# Side-chain replacements in a minibinder against an Amycolatopsis tetratricopeptide repeat protein

The binder covers a mostly helical surface near the N-terminal end of the target sequence, where nonpolar side chains lie among charged and polar groups. The target is a tetratricopeptide repeat-containing protein from Amycolatopsis, and the sequence may represent one domain of it. The 92-residue minibinder meets it with its first two helices and the loop between them.

Target sequence: MEYRGLLTEATGRLSERHPNVLDLRFGLALALAKAGQVTEALSTWTLLLGDSVEVRGERHGETRKIREQLEYWGTRE

Starting binder sequence: MSEEDKKIIKEIREILLEIVESEGPNPEDYKEPFKILLEVLAKAEVLGENEEVRKEIKENLKDSRKKAKLLLESLKKGEKAPEEVKEIVKKI

Structure prediction before any mutation:
Amino acid sequence: MEYRGLLTEATGRLSERHPNVLDLRFGLALALAKAGQVTEALSTWTLLLGDSVEVRGERHGETRKIREQLEYWGTRE
Amino acid sequence: MSEEDKKIIKEIREILLEIVESEGPNPEDYKEPFKILLEVLAKAEVLGENEEVRKEIKENLKDSRKKAKLLLESLKKGEKAPEEVKEIVKKI
């Protein structure tokens, strides 16, 4: 709950598209996946990918990291 | 989870929020330490059902709070991330 509270507060003060908020969204998805909530993690990364492409570009290292996570966790179902 | 543990977690969250709210994107050498601290916070909240994981997280909470404070201080001064903060924190 504290992580989600952090994300909510930061999003309200900055924006969903702020680079620091994008980093928070990535961390949340990874924590969800490691906790066994893979479906929710994949949904989170899918939305994040779209925003990261728009803000940072498709070739940006952080955007590539999101694609790698989607591929890795998507094959595990 | 004890009240002391909950207080430490809230302190870490508040420190990380202050780092996130910095004027621009965080400096590049802060990204990895910041990510590590976020993982500690997330694991403490998401994996709390597993008592063994919670015990290990509890052992790391005071160290994580110290590292978060150091990172925030360095950010406010415009300095590089401290080497102490850049080290790998214990994983679960």
């Amino acid at each position: 709950m504290e992580y989600r509270g952090l994300l909510t507060e930061a999003t309200g003060r900055l924006s969903e598209r702020h680079p620091n908020v994008l980093d928070l969204r990535f961390g949340l998805a990874l924590a969800l996946a490691k906790a066994g909530q893979v479906t929710e993690a994949l949904s989170t990364w899918t939305l994040l990918l779209g925003d990261s492409v728009e803000v940072r570009g498709e070739r940006h290292g952080e955007t590539r990291k999101i694609r790698e996570q989607l591929e890795y966790w998507g094959t595990r179902e | 989870m004890s009240e002391e543990d909950k207080k430490i977690i809230k302190e870490i969250r508040e420190i990380l929020l202050e780092i996130v709210e910095s004027e621009g994107p965080n400096p590049e050498d802060y990204k990895e330490p910041f990510k590590i601290l976020l993982e500690v916070l997330a694991k403490a909240e998401v994996l709390g059902e597993n008592e063994e994981v919670r015990k290990e997280i509890k052992e790391n909470l005071k160290d994580s709070r110290k590292k978060a404070k150091l990172l925030l201080e360095s950010l406010k001064k415009g300095e590089k991330a401290p080497e102490e903060v850049k080290e790998i924190v214990k994983k679960i």

All structures and effects on binding described here come from computation, not from measurement. Each variant is made from the running best, initially the starting binder, and compared with it.

## N26I

N26I comes out far ahead in the prediction. In the binder's loop, Asn26 makes a backbone hydrogen bond to target Asn20; Ile26 keeps this bond and also rests against that residue. Elsewhere, binder Ala42 shifts from target Tyr3 to Ala31. A closer fit of the loop may help in this background, although the contacts do not establish the cause. The replacement is carried forward.

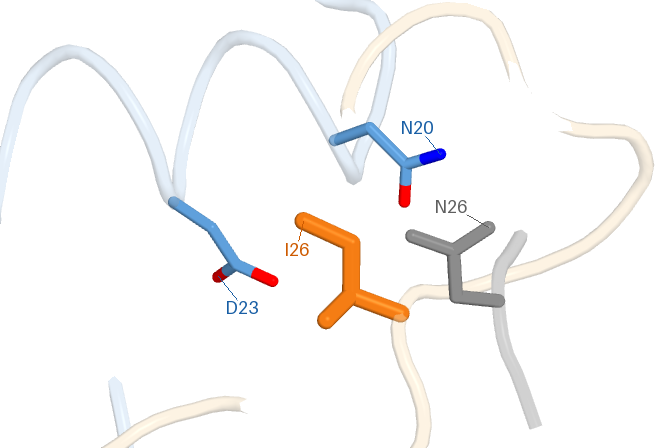
N26I beside target Asn20 and Asp23, with the old side chain gray, the new one orange and target residues blue. Dashes in these pictures mark polar contacts in a single prediction; some don't hold up in repeat predictions, and the text doesn't count them.

## L38N

With L38N, the design falls far behind in the prediction. Leu38, on the binder's second helix, lies against target Leu24 and Gly27, whereas Asn38 meets Tyr3 instead. A polar amide is probably a poor substitute for leucine on this nonpolar patch, and a new salt bridge from binder Lys35 to target Glu62 does not compensate. Leu38 stays.

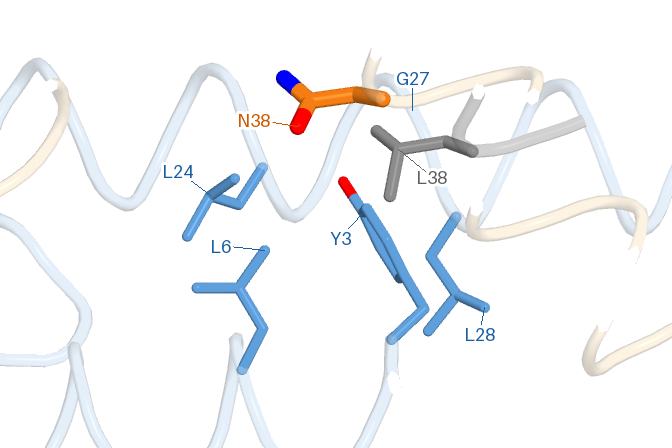
L38N with target Tyr3, Leu6, Leu24, Gly27 and Leu28.

## K43H

The prediction puts K43H far behind the running best. Lys43 of the second helix extends along target Lys34 and Ala35, while His43 reaches only Ala35. Binder Glu45 also comes close to the like-charged target Glu2. The long, flexible lysine may follow this surface better than a ring, but such modest changes only partly explain so large a setback.

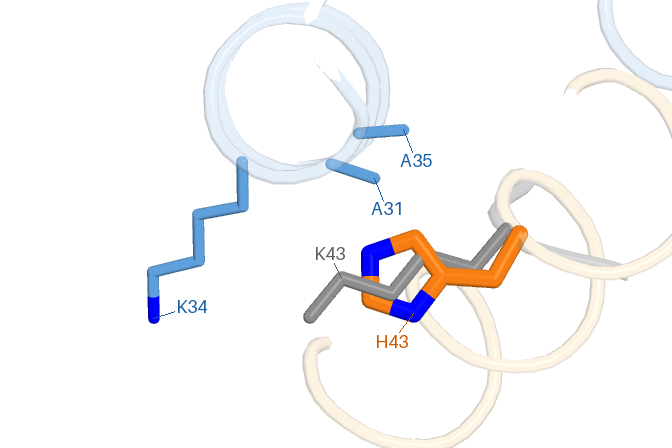
K43H near target Ala31, Lys34 and Ala35.

## E45M

E45M finishes far behind in the prediction. Glu45, on the second helix, sits against target Met1, Glu2 and Tyr3 and hydrogen-bonds to the backbone of Glu2 and Tyr3. Methionine still touches Glu2 and Tyr3 but loses the bonds. Backbone NH groups at the start of a helix lack partners within it, so a carboxylate probably caps the target helix here in a way that methionine cannot.

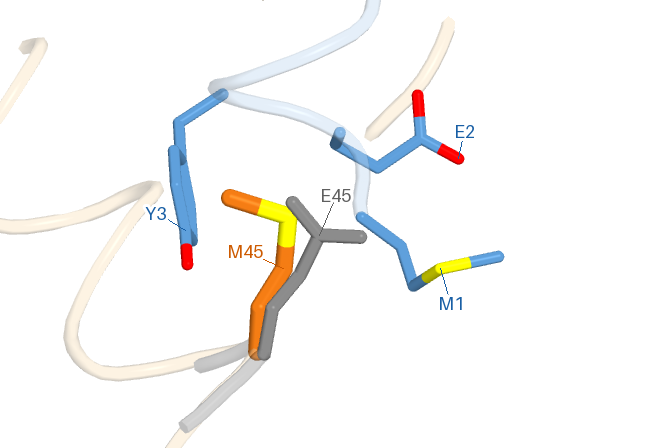
E45M beside target Met1, Glu2 and Tyr3.

## R13Y

The R13Y variant trails by a wide margin in the prediction. Binder Arg13, on the first helix, contacts target Glu2 and Leu6 and forms salt bridges with Glu2 and Glu9. Tyrosine spreads across target Glu2, Gly5, Leu6 and Glu9, hydrogen-bonding to Glu9 and to the backbone of Gly5 and Leu6. These added contacts apparently cannot replace a positive charge between acidic residues.

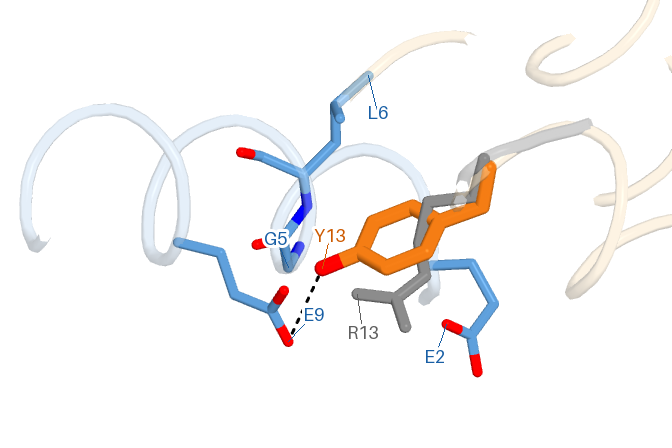
R13Y with target Glu2, Gly5, Leu6 and Glu9.

## A42V

A42V moves the design ahead in the prediction. Ala42 of the second helix touches only target Ala31, whereas valine also reaches Tyr3 and Leu32. Its branched side chain likely fills nonpolar space that alanine leaves open. The running best now carries N26I/A42V.

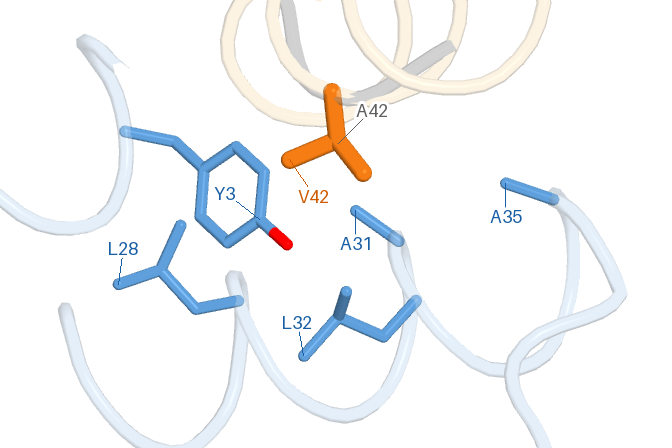
A42V among target Tyr3, Leu28, Ala31, Leu32 and Ala35.

## I9V/L17P

Together, I9V/L17P come out far behind in the prediction. Both replacements lie in the binder's first helix. Val9 loses the steady contact that isoleucine makes with target Glu2, and Pro17 keeps leucine's contacts with target Glu9 and Ala10 but loses Leu6. Proline also lacks the backbone NH needed for helical hydrogen bonding, which makes it a plausible cause, though this variant does not separate the two replacements.

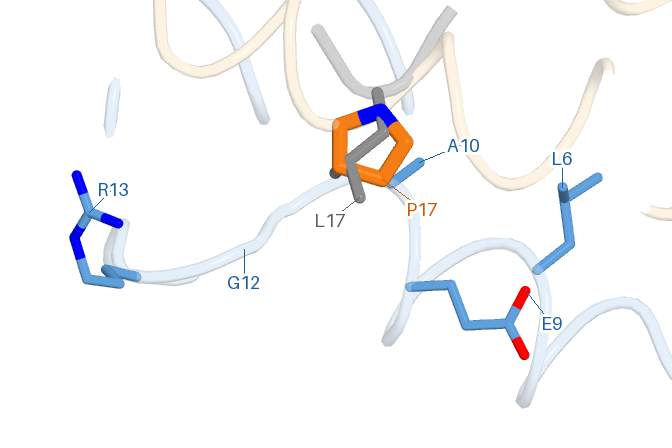
L17P with target Leu6, Glu9, Ala10, Gly12 and Arg13.

## E21L/K35N

The prediction places E21L/K35N ahead. On the first helix, Glu21 contacts target Arg13 and forms a salt bridge with it; Leu21 gives up the bridge but lies against both Arg13 and Leu14 of the target. Position 35, on the second helix, only grazes target Phe26 and Gly27 as either lysine or asparagine.

New salt bridges join binder Glu28 to target Lys65 and binder Lys31 to target Glu62, although Glu28 also nears the like-charged Glu62. The wider nonpolar contact and these bridges may each contribute, and neither replacement can be credited alone. Both join the running best.

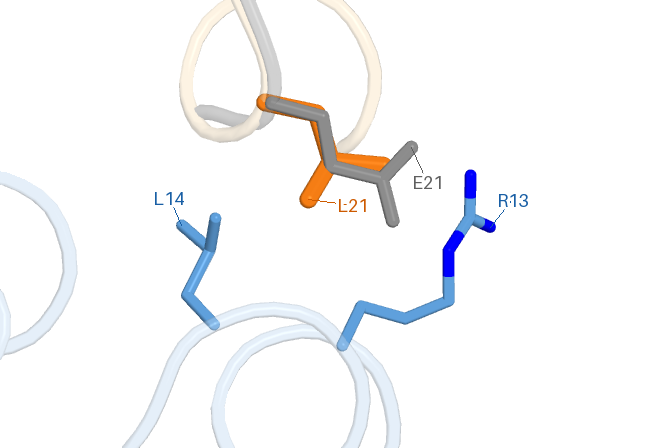
E21L beside target Arg13 and Leu14.

## L17F

L17F comes out about level in the prediction. Binder Leu17 covers target Leu6, Glu9 and Ala10, and phenylalanine keeps these contacts while extending to target Arg13. The site seems to accommodate the ring without rewarding its reach, so leucine is retained.

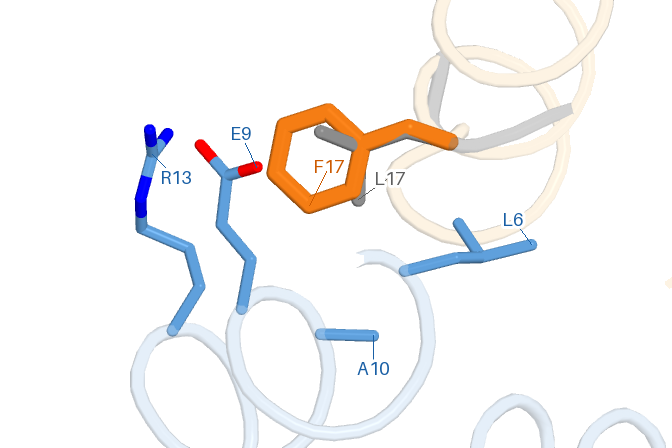
L17F against target Leu6, Glu9, Ala10 and Arg13.

## E28R/L47V

E28R/L47V leaves the design behind in the prediction. On the second helix, reversing the charge at position 28 removes the unfavorable approach to target Glu62 but turns the salt bridge with target Lys65 into a meeting of positive charges. Binder Leu47 only brushes target Ala35, and Val47 has no steady contact. The charge reversal is the more evident suspect, but it is not tested alone.

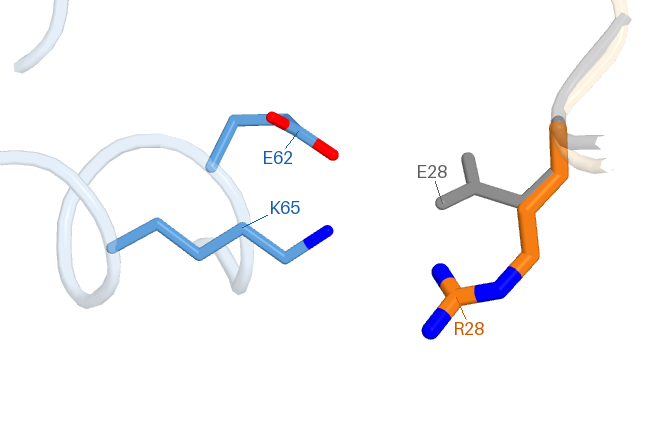
E28R near target Glu62 and Lys65.

## L17W

In the prediction, L17W drops behind the running best. Tryptophan keeps leucine's contacts with target Leu6, Glu9 and Ala10 and adds target Arg13, just as phenylalanine does, so these contacts do not explain the difference. Binder Arg13 no longer rests against target Gly5, which suggests that the larger ring may disturb its neighbors.

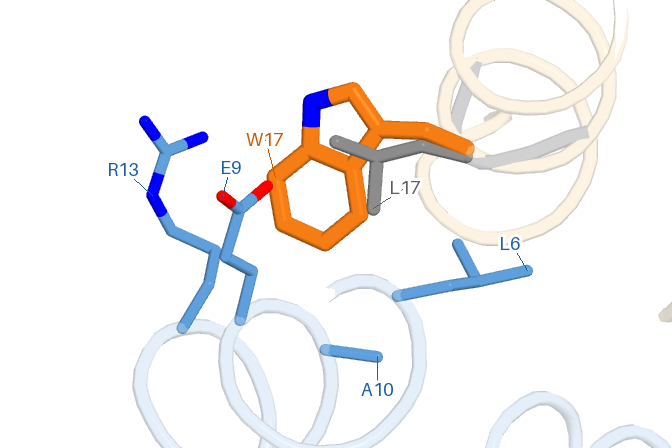
L17W against target Leu6, Glu9, Ala10 and Arg13.

## R13K/G24E

The pair R13K/G24E roughly ties with the running best in the prediction. Binder Lys13 preserves the salt bridges to target Glu2 and Glu9 but loses arginine's contact with Gly5, including the hydrogen bond to its backbone. In the loop, Glu24 makes the same backbone hydrogen bond to target Asn20 as glycine. Taken with R13Y, this suggests that charge matters more at binder position 13 than the Gly5 contact. Neither replacement is kept.

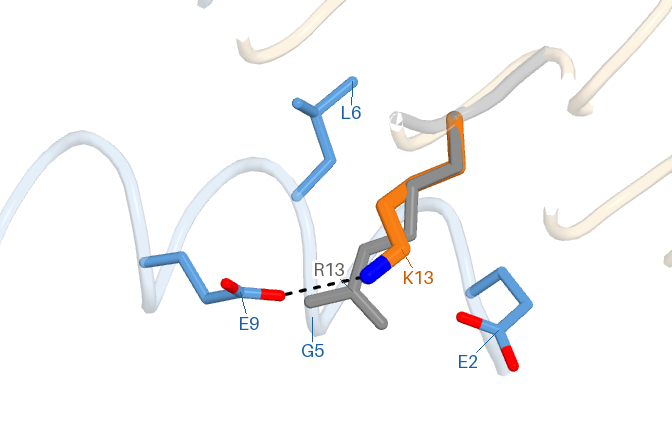
R13K with target Glu2, Gly5, Leu6 and Glu9.

## R13K/E45K

R13K/E45K comes out behind in the prediction. Binder Lys13 now forms a salt bridge only with target Glu2. Lys45 touches target Tyr3 but loses glutamate's contacts with Met1 and Glu2 and its hydrogen bonds to the target backbone. Since R13K is tolerated alongside G24E, position 45 is the likelier source of the setback.

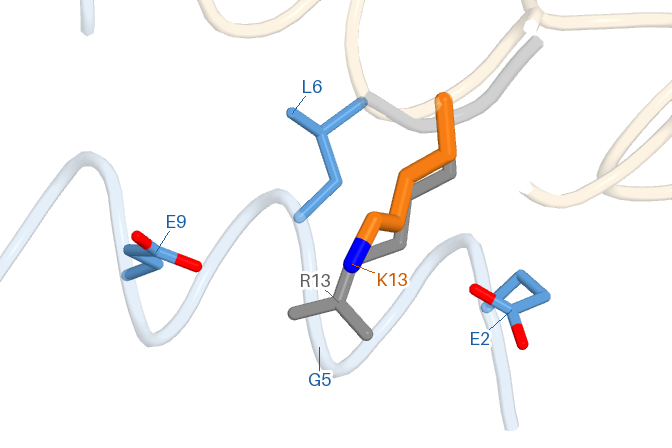
R13K, from the R13K/E45K variant, with target Glu2, Gly5, Leu6 and Glu9.

## E45K

On its own, E45K also ranks behind in the prediction. Lys45 lies against target Met1 and Tyr3 without glutamate's hydrogen bonds to the backbone, and binder Arg13 loses its salt bridge to target Glu2. Although lysine might seem a natural partner for that acidic residue, both the lysine and methionine variants point to a need for a hydrogen-bond acceptor here.

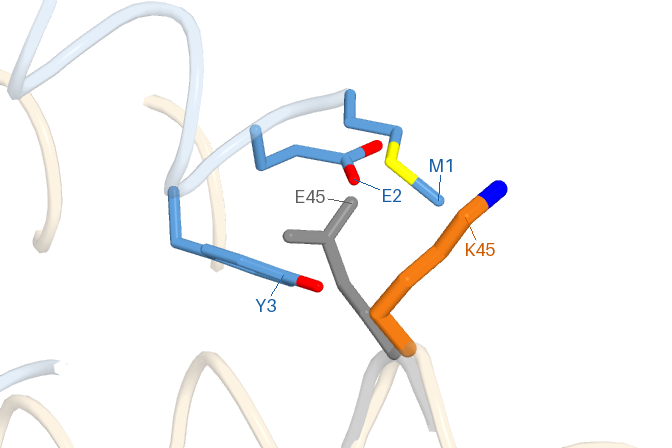
E45K beside target Met1, Glu2 and Tyr3.

## V46G

The prediction ranks V46G behind the running best. Val46 of the second helix contacts target Ala35 and Gln37, while glycine holds no steady contact. Nearby, binder Val42 loses target Leu32, and binder Glu45 loses target Tyr3. Removing the side chain probably costs packing and loosens this part of the helix, despite new contacts from binder Leu41 and Leu47.

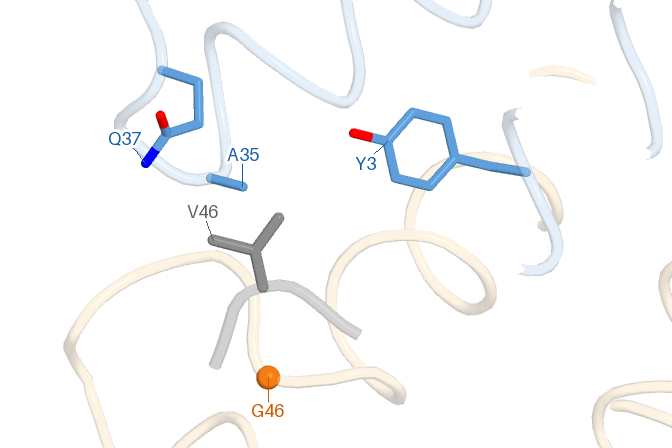
V46G near target Tyr3, Ala35 and Gln37.

## I26H

With I26H, the binder ends up behind in the prediction. Ile26 rests against target Asn20 and makes a backbone hydrogen bond to it, whereas histidine only skims that residue. Binder Ser22 gains a backbone hydrogen bond to Asn20, suggesting that the loop settles into a different and less favorable arrangement.

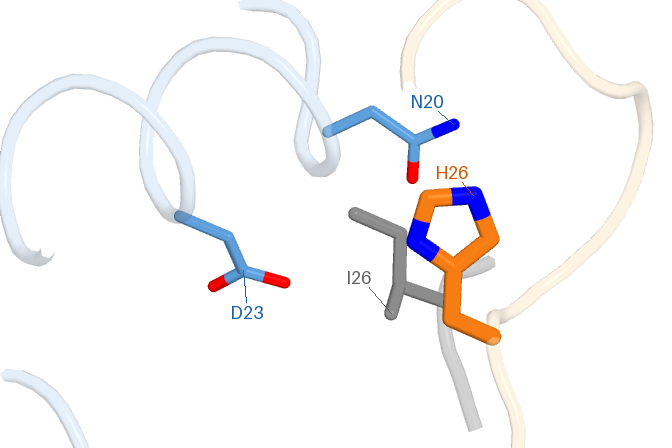
I26H beside target Asn20 and Asp23.

## I26N

I26N, which restores the starting residue, runs about even in the prediction. In this background asparagine, like isoleucine, both lies against target Asn20 and keeps the backbone hydrogen bond. The large earlier gain from N26I therefore seems to depend on context, and the fit against Asn20 may matter more than a nonpolar side chain as such. Ile26 is retained.

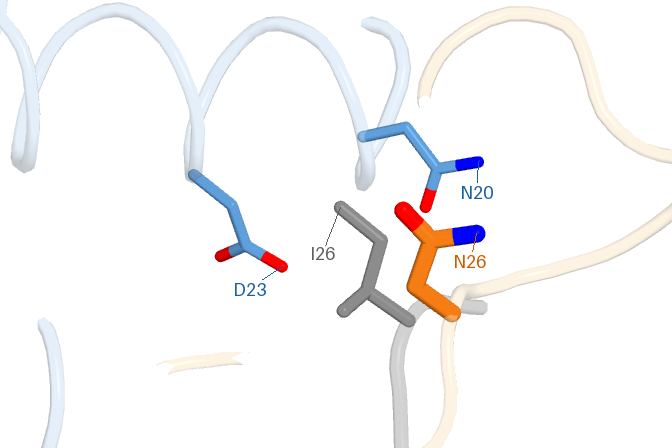
I26N beside target Asn20 and Asp23.

## I9A

I9A makes little difference in the prediction. Ile9 of the first helix contacts target Glu2, which alanine scarcely reaches, so this contact appears dispensable. That tolerance indirectly supports proline as the main liability in I9V/L17P. The running best is unchanged.

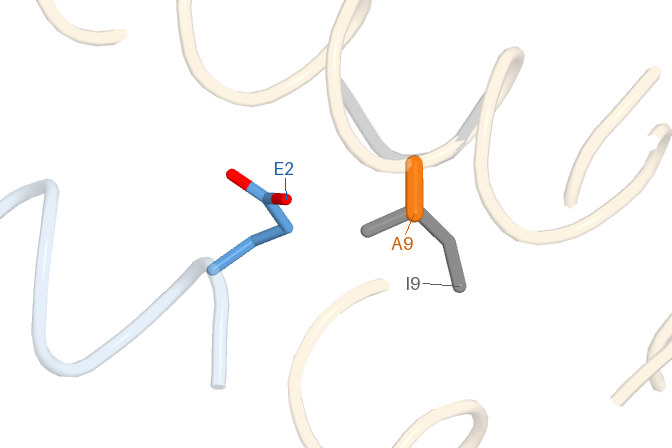
I9A near target Glu2.

## The overall best design and what the target favors

The overall best design carries N26I/A42V/E21L/K35N. It comes out far ahead of the start in the prediction, and its interface is modelled with confidence.

Final binder sequence: MSEEDKKIIKEIREILLEIVLSEGPIPEDYKEPFNILLEVLVKAEVLGENEEVRKEIKENLKDSRKKAKLLLESLKKGEKAPEEVKEIVKKI

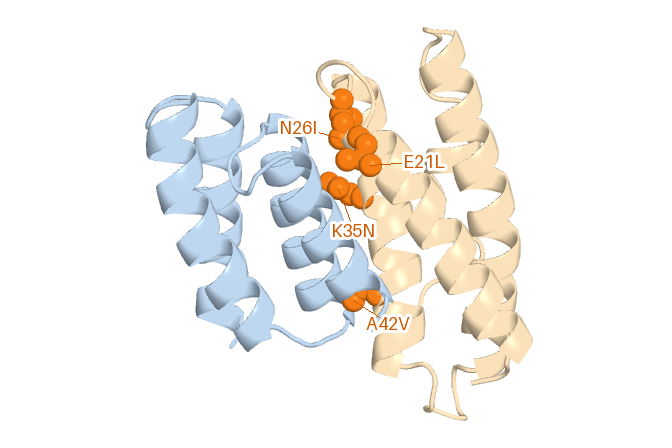
The whole final complex, with the target pale blue, the binder pale orange and the side chains that differ from the start as orange spheres.

The predictions favor a nonpolar face on the binder's second helix: Leu38 against target Leu24, Gly27 and Leu28, Val42 against Tyr3, Ala31 and Leu32, and Val46 against Ala35 and Gln37. On the first helix, leucine or phenylalanine suits position 17, over target Leu6 and Ala10. Binder Leu21, beside target Arg13 and Leu14, is favored in combination with K35N.

Around this core, the predictions favor glutamate at binder position 45 to accept hydrogen bonds from the target backbone, and a positive side chain at position 13 between target Glu2 and Glu9. They also favor lysine at position 43 along target Lys34 and Ala35, and a loop held against target Asn20, with isoleucine or, in the final background, asparagine at position 26. An acidic residue at position 28, facing target Lys65, may help as well.

The replacements to avoid, according to the predictions, are asparagine at binder position 38, tyrosine at 13, methionine or lysine at 45, histidine at 26 or 43, glycine at 46, and tryptophan or probably proline at 17.